Interviewer: The target is coenzyme PQQ synthesis protein D from Thermogemmatispora.

Its sequence is: MSTPGEDSFPPPKVLRPCLLPRARLEIDRLSQQPILLYPEGVMMLNETAAAILQLCNGEYTLADILRELANRYEASPEQLQADVYEYLCSLRDQNLVAWLE

The starting nanobody is: QVQLQESGGGLVQAGGSLRLSCAASGGTLSIYAMGWFRQAPGKEREFVAASGRRGGRTYYADSVRGRFTISRDNAKNTVYLEMNSLKPEDTAVYYCAAGENPFRFDSGDTADDFWGQGTQVTVSS

The predicted pose of the binder on its target:
């Protein structure tokens, strides 16, 4: 796991992930599965990934997002944090998500 | 480069159980998120279950929650899918995948994720 310096340790209460305009969350009409559309392609999403990205509106902090997912999946935010953070960093590296503060 | 091979599929009556295995060679599974997907004829591949990296959470599609369990045996470099209370709707080819996180297993661009060849599960009524 390799992350940029200061961005590698952001507290969840400060960062607000935001899906960038070049990416759109959609329901594929043929498969009825959630997808993420962007200029380079299409990403098939599982139900959890779709739930994460629906909350990436620039208004909710990562802590808020983790709390909402923890309620849905009957888990603590700490149990979800590494997986969710790593996923969002992957999307940021593809210029599909940005971190707002 | 990781290579994945599924096994354990077959024909089973509704209400029955099967355990699928996905054995890896050419790399260590413990550094990957692992997933199971399935594809029925004429339909799109759909998510079934995923396991985060070492000590991570498990995630399930709503249609299988409570009936299927994903697990790992890192010593055997193998991931399993235990399927109970099987229904005819579970009939599909089941695929194992390895990737960076449990929310993304990309088959379209192929470079970063690894997929097995699939194993057929048929549930008769």
């Amino acid at each position: 796991m390799s992350t940029p310096g200061e961005d590698s340790f952001p507290p969840p209460k400060v960062l607000r992930p935001c899906l960038l305009p070049r990416a759109r969350l959609e329901i594929d009409r043929l498969s009825q599965q959630p997808i993420l559309l962007y200029p380079e392609g299409v990403m098939m999403l599982n139900e959890t990934a779709a739930a994460i990205l629906q909350l990436c509106n620039g208004e909710y902090t990562l802590a808020d997002i983790l709390r909402e997912l923890a309620n849905r999946y009957e888990a603590s935010p700490e149990q979800l944090q590494a997986d969710v953070y790593e996923y969002l960093c992957s999307l940021r590296d593809q210029n599909l998500v940005a971190w707002l503060e | 480069q990781v290579q994945l091979q599924e096994s354990g599929g077959g024909l089973v009556q509704a209400g029955g159980s099967l355990r699928l295995s996905c054995a890896a060679s050419g790399g260590t599974l413990s550094i990957y998120a692992m997933g199971w997907f399935r594809q029925a004829p004429g339909k799109e591949r759909e998510f079934v279950a995923a396991s985060g990296r070492r000590g991570g959470r498990t995630y399930y599609a709503d249609s299988v929650r409570g009936r299927f369990t994903i697990s790992r045996d890192n010593a055997k470099n193998t991931v399993y899918l235990e399927m109970n209370s099987l229904k005819p709707e579970d009939t599909a080819v089941y695929y194992c995948a390895a990737g960076e996180n449990p929310f993304r297993f990309d088959s379209g661009d192929t470079a970063d994720d690894f997929w097995g060849q699939g194993t057929q599960v048929t549930v008769s009524s």

Designer: All structures here are predicted, and the binding outcomes are computed from them rather than measured.

Interviewer: With each chain numbered sequentially, what does F103M do in the nanobody's CDR3?

Designer: Phe103 rests against the target's Thr48, Ala49, Ile52, Asp83, Val84 and Tyr87. With methionine, the modelled interface deteriorates, so the starting design remains the current lead. The mutant has no reliable placement, perhaps because a flexible chain holds this largely hydrophobic patch less firmly than a ring.

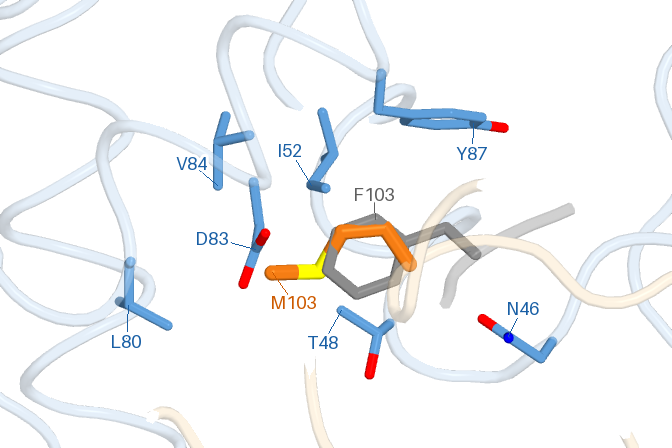
F103M is shown with the old side chain gray, the new one orange and target residues blue, including Ile52, Val84 and Tyr87. Throughout, dashed lines are the polar contacts of just the one model drawn; the discussion ignores those that don't recur across predictions.

Interviewer: What about P102S, next door?

Designer: Pro102 touches the target's Asp83, and its backbone hydrogen-bonds to target Asn46. The mutant underperforms in silico and is dropped. Its binding mode is uncertain; serine may loosen a loop that the proline ring holds in shape.

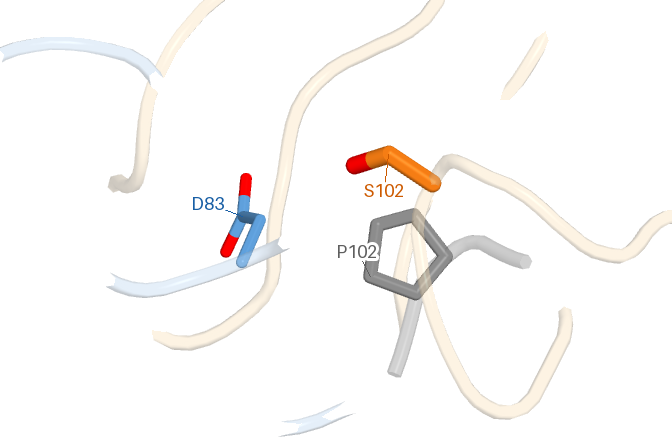
P102S appears beside the target's Asp83.

Interviewer: And F103L?

Designer: This again replaces the ring lying against the target's helices. The predicted effect is strongly positive, and this mutant becomes the current lead. Leu103 contacts target Thr48, Asp83, Val84 and Tyr87, while the binder's Arg104 gains a hydrogen bond to target Ser90. Leucine is hydrophobic, smaller than phenylalanine and less flexible than methionine, which may let the loop settle better.

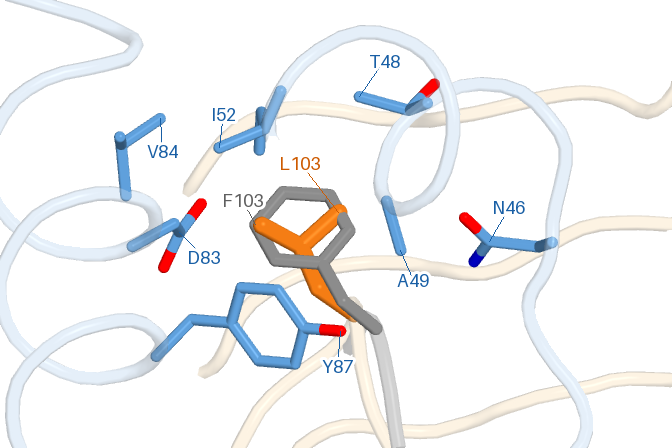
F103L is shown among target residues including Thr48, Asp83, Val84 and Tyr87.

Interviewer: With Leu103 in place, how does N101H fare?

Designer: Asn101 in CDR3 hydrogen-bonds to the backbone of target Asp83 and leans on target Tyr87. Histidine makes a far poorer predicted binder. No dependable pose emerges, and one possibility is that the ring fits badly where a compact amide sat.

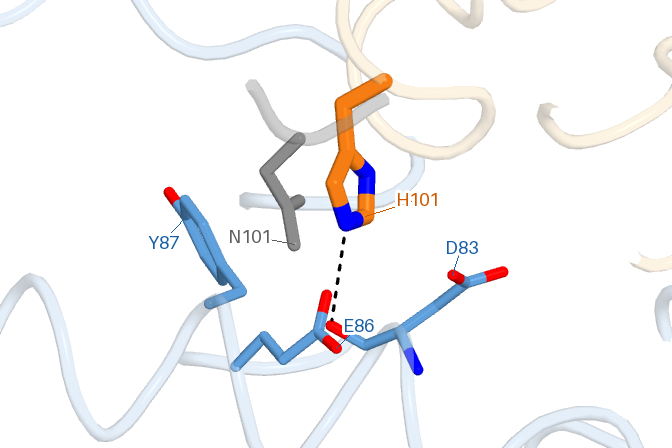
N101H is drawn with the target's Asp83, Glu86 and Tyr87.

Interviewer: What happens with the isomer swap L103I?

Designer: Leu103 sits against target Thr48, Asp83, Val84 and Tyr87. The modelled interface deteriorates sharply, leaving no trustworthy arrangement. Isoleucine is similarly hydrophobic but branches closer to the backbone, which suggests that shape matters here.

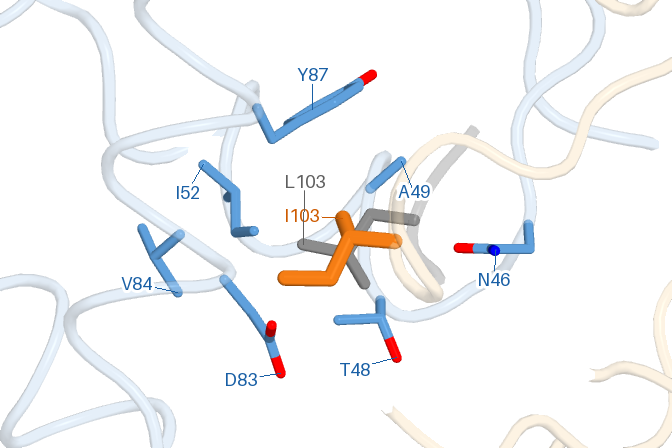
L103I appears with target residues including Thr48, Ile52, Val84 and Tyr87.

Interviewer: How about P102R?

Designer: In the current lead, Pro102 lies against target Asp83. Arginine underperforms badly in silico. The mutant cannot be placed with confidence, despite offering a positive charge near an acid. As with serine, losing proline's backbone constraint may be the cost.

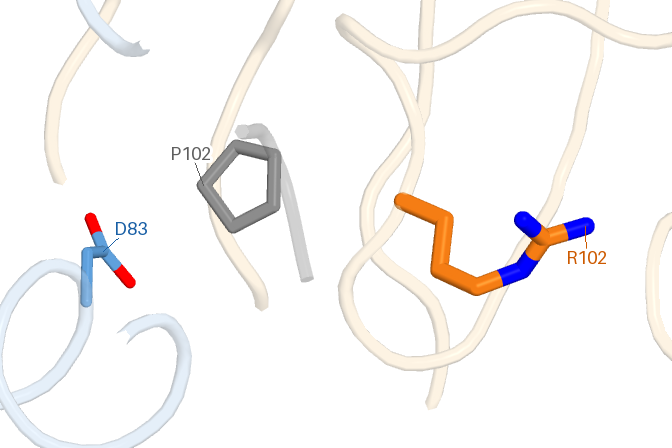
P102R is laid onto the earlier design's pose beside target Asp83.

Interviewer: What does N101K do?

Designer: It removes the amide that bonds to the target's Asp83 backbone and touches its Tyr87. The predicted effect is strongly negative. With no credible pose to inspect, I can only infer that lysine is too long to reproduce asparagine's geometry.

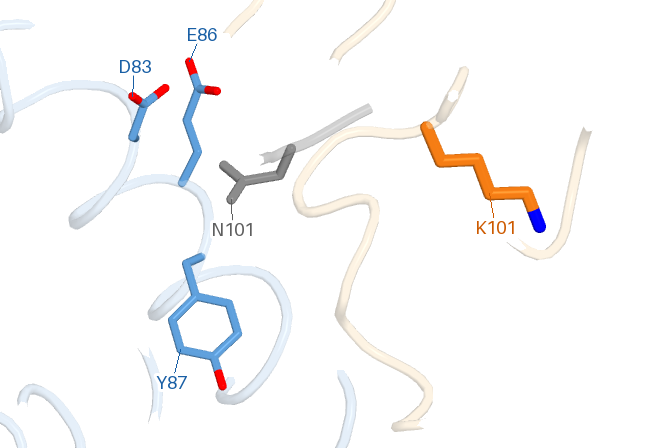
N101K is overlaid on the earlier design's pose with target Asp83, Glu86 and Tyr87.

Interviewer: And F105L, further along CDR3?

Designer: Phe105 has no persistent contact with the target. The mutant outperforms the current lead by a wide margin in silico and replaces it, carrying F103L+F105L. Leu105 makes no lasting contact either. However, binder Ser107 gains a backbone-to-backbone hydrogen bond with target Met44, and binder Asp109 gains a hydrogen bond to target Gln94, while binder Asp62 stops packing against target Glu47. The benefit seems indirect, possibly through a change in loop conformation.

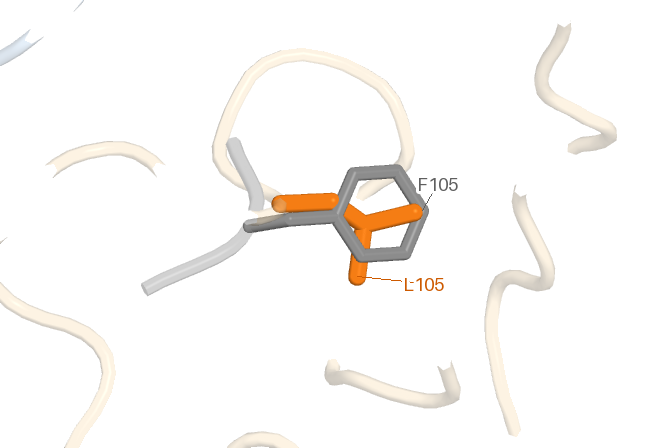
F105L is shown with no target residue close enough to be drawn.

Interviewer: On that background, what about L103M?

Designer: Leu103 still meets target Thr48, Asp83, Val84 and Tyr87. Methionine gives a much poorer predicted binder. Its placement is unresolved, as it was earlier, consistent with this patch preferring leucine's branched tip to a flexible, unbranched chain.

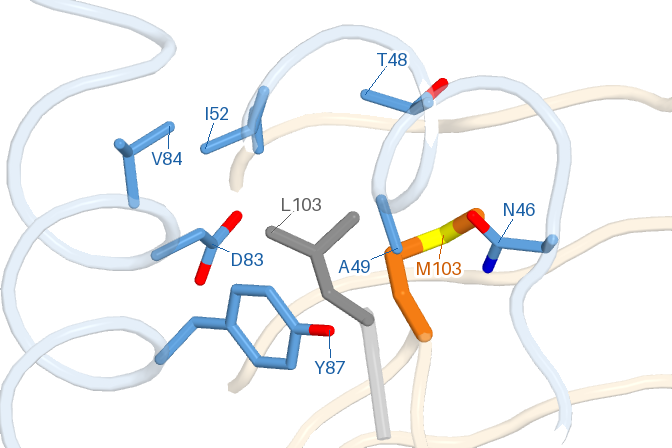
L103M is laid onto the earlier design's pose near target Thr48, Asp83, Val84 and Tyr87.

Interviewer: How does N101H behave with Leu105 present?

Designer: Here Asn101's contact is its hydrogen bond to the target's Asp83 backbone. The modelled interface again deteriorates greatly. His101 keeps that bond and packs against target Asp83 and Tyr87, and binder Asp62 gains a salt bridge with target Arg72. But binder Pro102 loses its contact with target Asp83, and binder Asp109 its bond to target Gln94. The larger ring may disturb the rest of the loop even while making good local contacts.

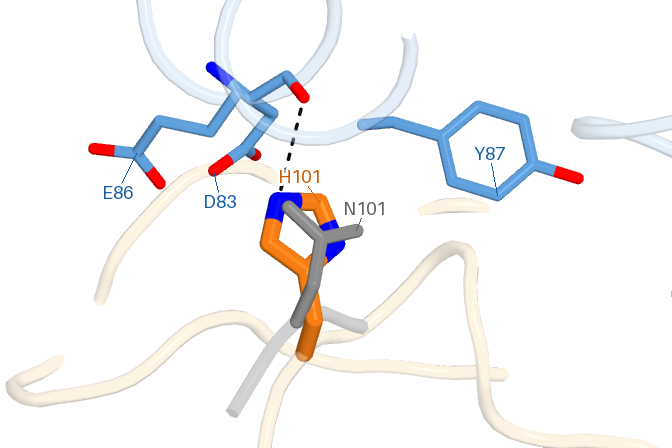
N101H is shown near target Asp83, Glu86 and Tyr87.

Interviewer: What comes of S107F?

Designer: Ser107 in CDR3 pairs its backbone with that of Met44, in a target strand. The mutant underperforms severely in silico and has no convincing pose. Backbone pairing requires a close approach, which a bulky ring could obstruct.

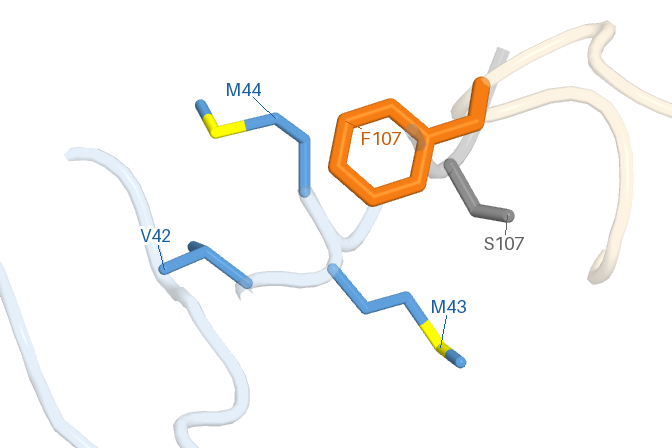
S107F appears alongside the target's Val42, Met43 and Met44.

Interviewer: Over in CDR2, what does Y59K do?

Designer: Tyr59 lies against target Thr48, Leu80 and Asp83, and hydrogen-bonds to that aspartate. The predicted effect is heavily negative, and the complex becomes uncertain. Lysine could in principle pair with the acid, but it probably cannot replace the ring's broad packing surface.

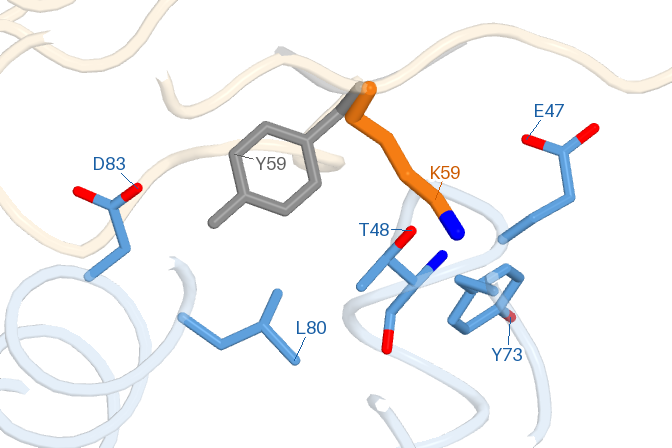
Y59K is overlaid on the earlier design's pose near target Thr48, Leu80 and Asp83.

Interviewer: And N101V?

Designer: This replaces the asparagine bonded to the target's Asp83 backbone. The result is a far poorer predicted binder, with no settled orientation. Valine's side chain cannot hydrogen-bond. Taken with histidine and lysine, this suggests that the position needs both polarity and compactness.

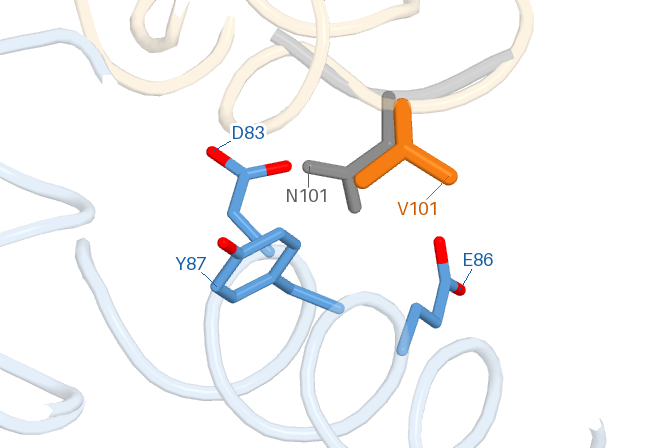
N101V is laid onto the earlier design's pose with target Asp83, Glu86 and Tyr87.

Interviewer: What about S107Q?

Designer: Ser107 supplies the backbone link to target Met44. With glutamine, the modelled interface deteriorates markedly. Gln107 touches target Met43 and Tyr87 and hydrogen-bonds to the latter, but the backbone link disappears and the pose shifts. The binder also loses Arg57's contact with target Gln79, Pro102's bond to target Asn46 and Asp109's bond to target Gln94. Like phenylalanine, glutamine may be too large to allow the strand pairing.

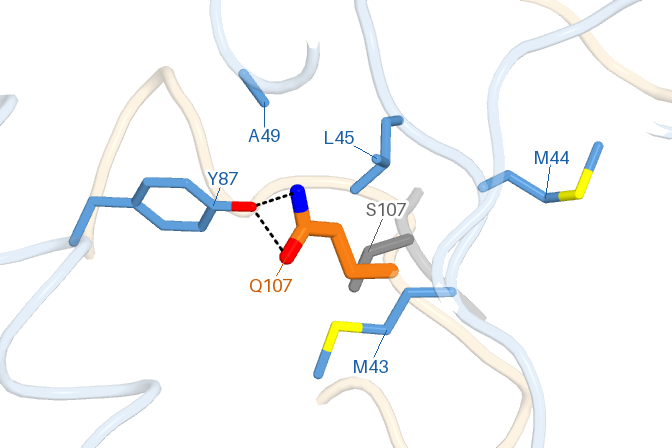
S107Q is drawn with target residues including Met43, Met44 and Tyr87.

Interviewer: How does R104Y fare?

Designer: Arg104 in CDR3 now rests on target Tyr87 and Ser90. Tyrosine has a large negative predicted effect. No reliable pose shows why, though a rigid ring may not follow this helix surface as arginine's flexible chain does.

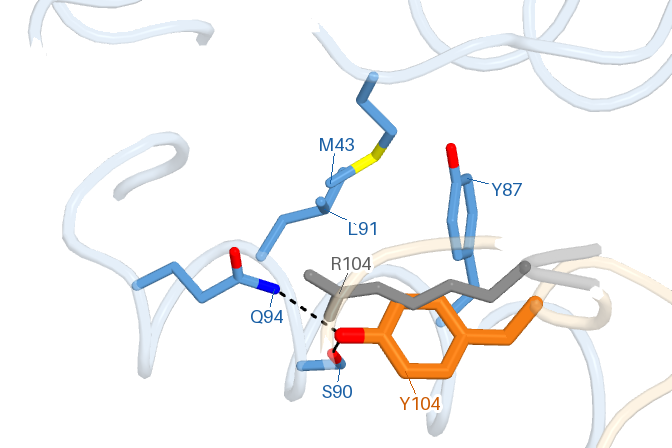
R104Y appears near target residues including Tyr87, Ser90 and Gln94.

Interviewer: What does R57A do in CDR2?

Designer: Arg57 touches target Ala75, Gln79 and Leu80. The modelled interface improves, and the substitution is kept. Ala57 still reaches target Gln79 and Leu80, while binder Leu103 gains contact with target Ala49 and loses it with target Asp83. A shorter side chain may let the nanobody seat better, although the contacts do not clearly explain the gain.

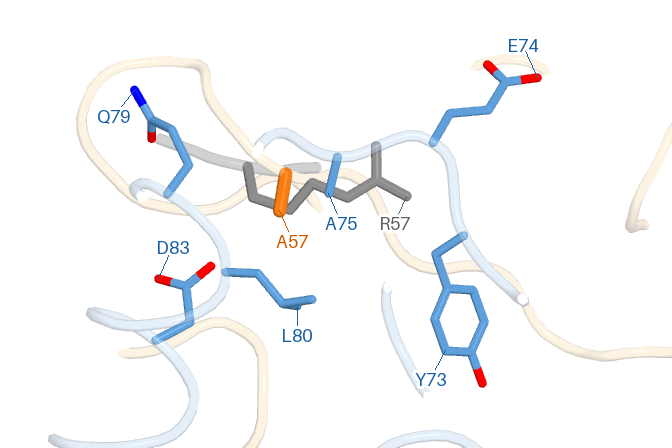
R57A is shown with target residues including Ala75, Gln79 and Leu80.

Interviewer: Which design comes out best overall?

Designer: It is R57A+F103L+F105L, a far better predicted binder than the starting nanobody, with a confidently modelled interface.

Its sequence is: QVQLQESGGGLVQAGGSLRLSCAASGGTLSIYAMGWFRQAPGKEREFVAASGRRGGATYYADSVRGRFTISRDNAKNTVYLEMNSLKPEDTAVYYCAAGENPLRLDSGDTADDFWGQGTQVTVSS

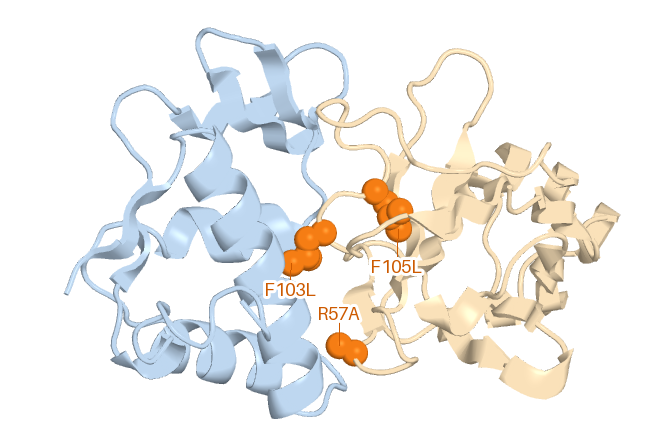
The whole final complex has the target in pale blue and the binder in pale orange, with the R57A+F103L+F105L side chains as orange spheres.

Interviewer: So what does this target want from a binder?

Designer: The predictions favor leucine at binder position 103, set against the helical patch of target Thr48, Ala49, Ile52, Val84 and Tyr87. Around it, they favor a compact amide at 101 for the target's Asp83 backbone, proline at 102 with its backbone bonded to target Asn46, and arginine at 104 along target Tyr87 and Ser90.

Further along CDR3, a small serine at 107 suits backbone pairing with target Met44, and binder Asp109 bonds to target Gln94. Leucine is preferred to phenylalanine at 105, apparently for its effect on the loop. In CDR2, the models favor Tyr59, which combines packing with a hydrogen bond to target Asp83, and alanine over arginine at 57.

They disfavor methionine or isoleucine at 103, larger side chains at 107, and every replacement tried for the binder's Tyr59, Asn101, Pro102 and Arg104. Adding positive charge near target Asp83 brings no predicted benefit, and neither does gaining local contacts while losing hydrogen bonds elsewhere in the loop.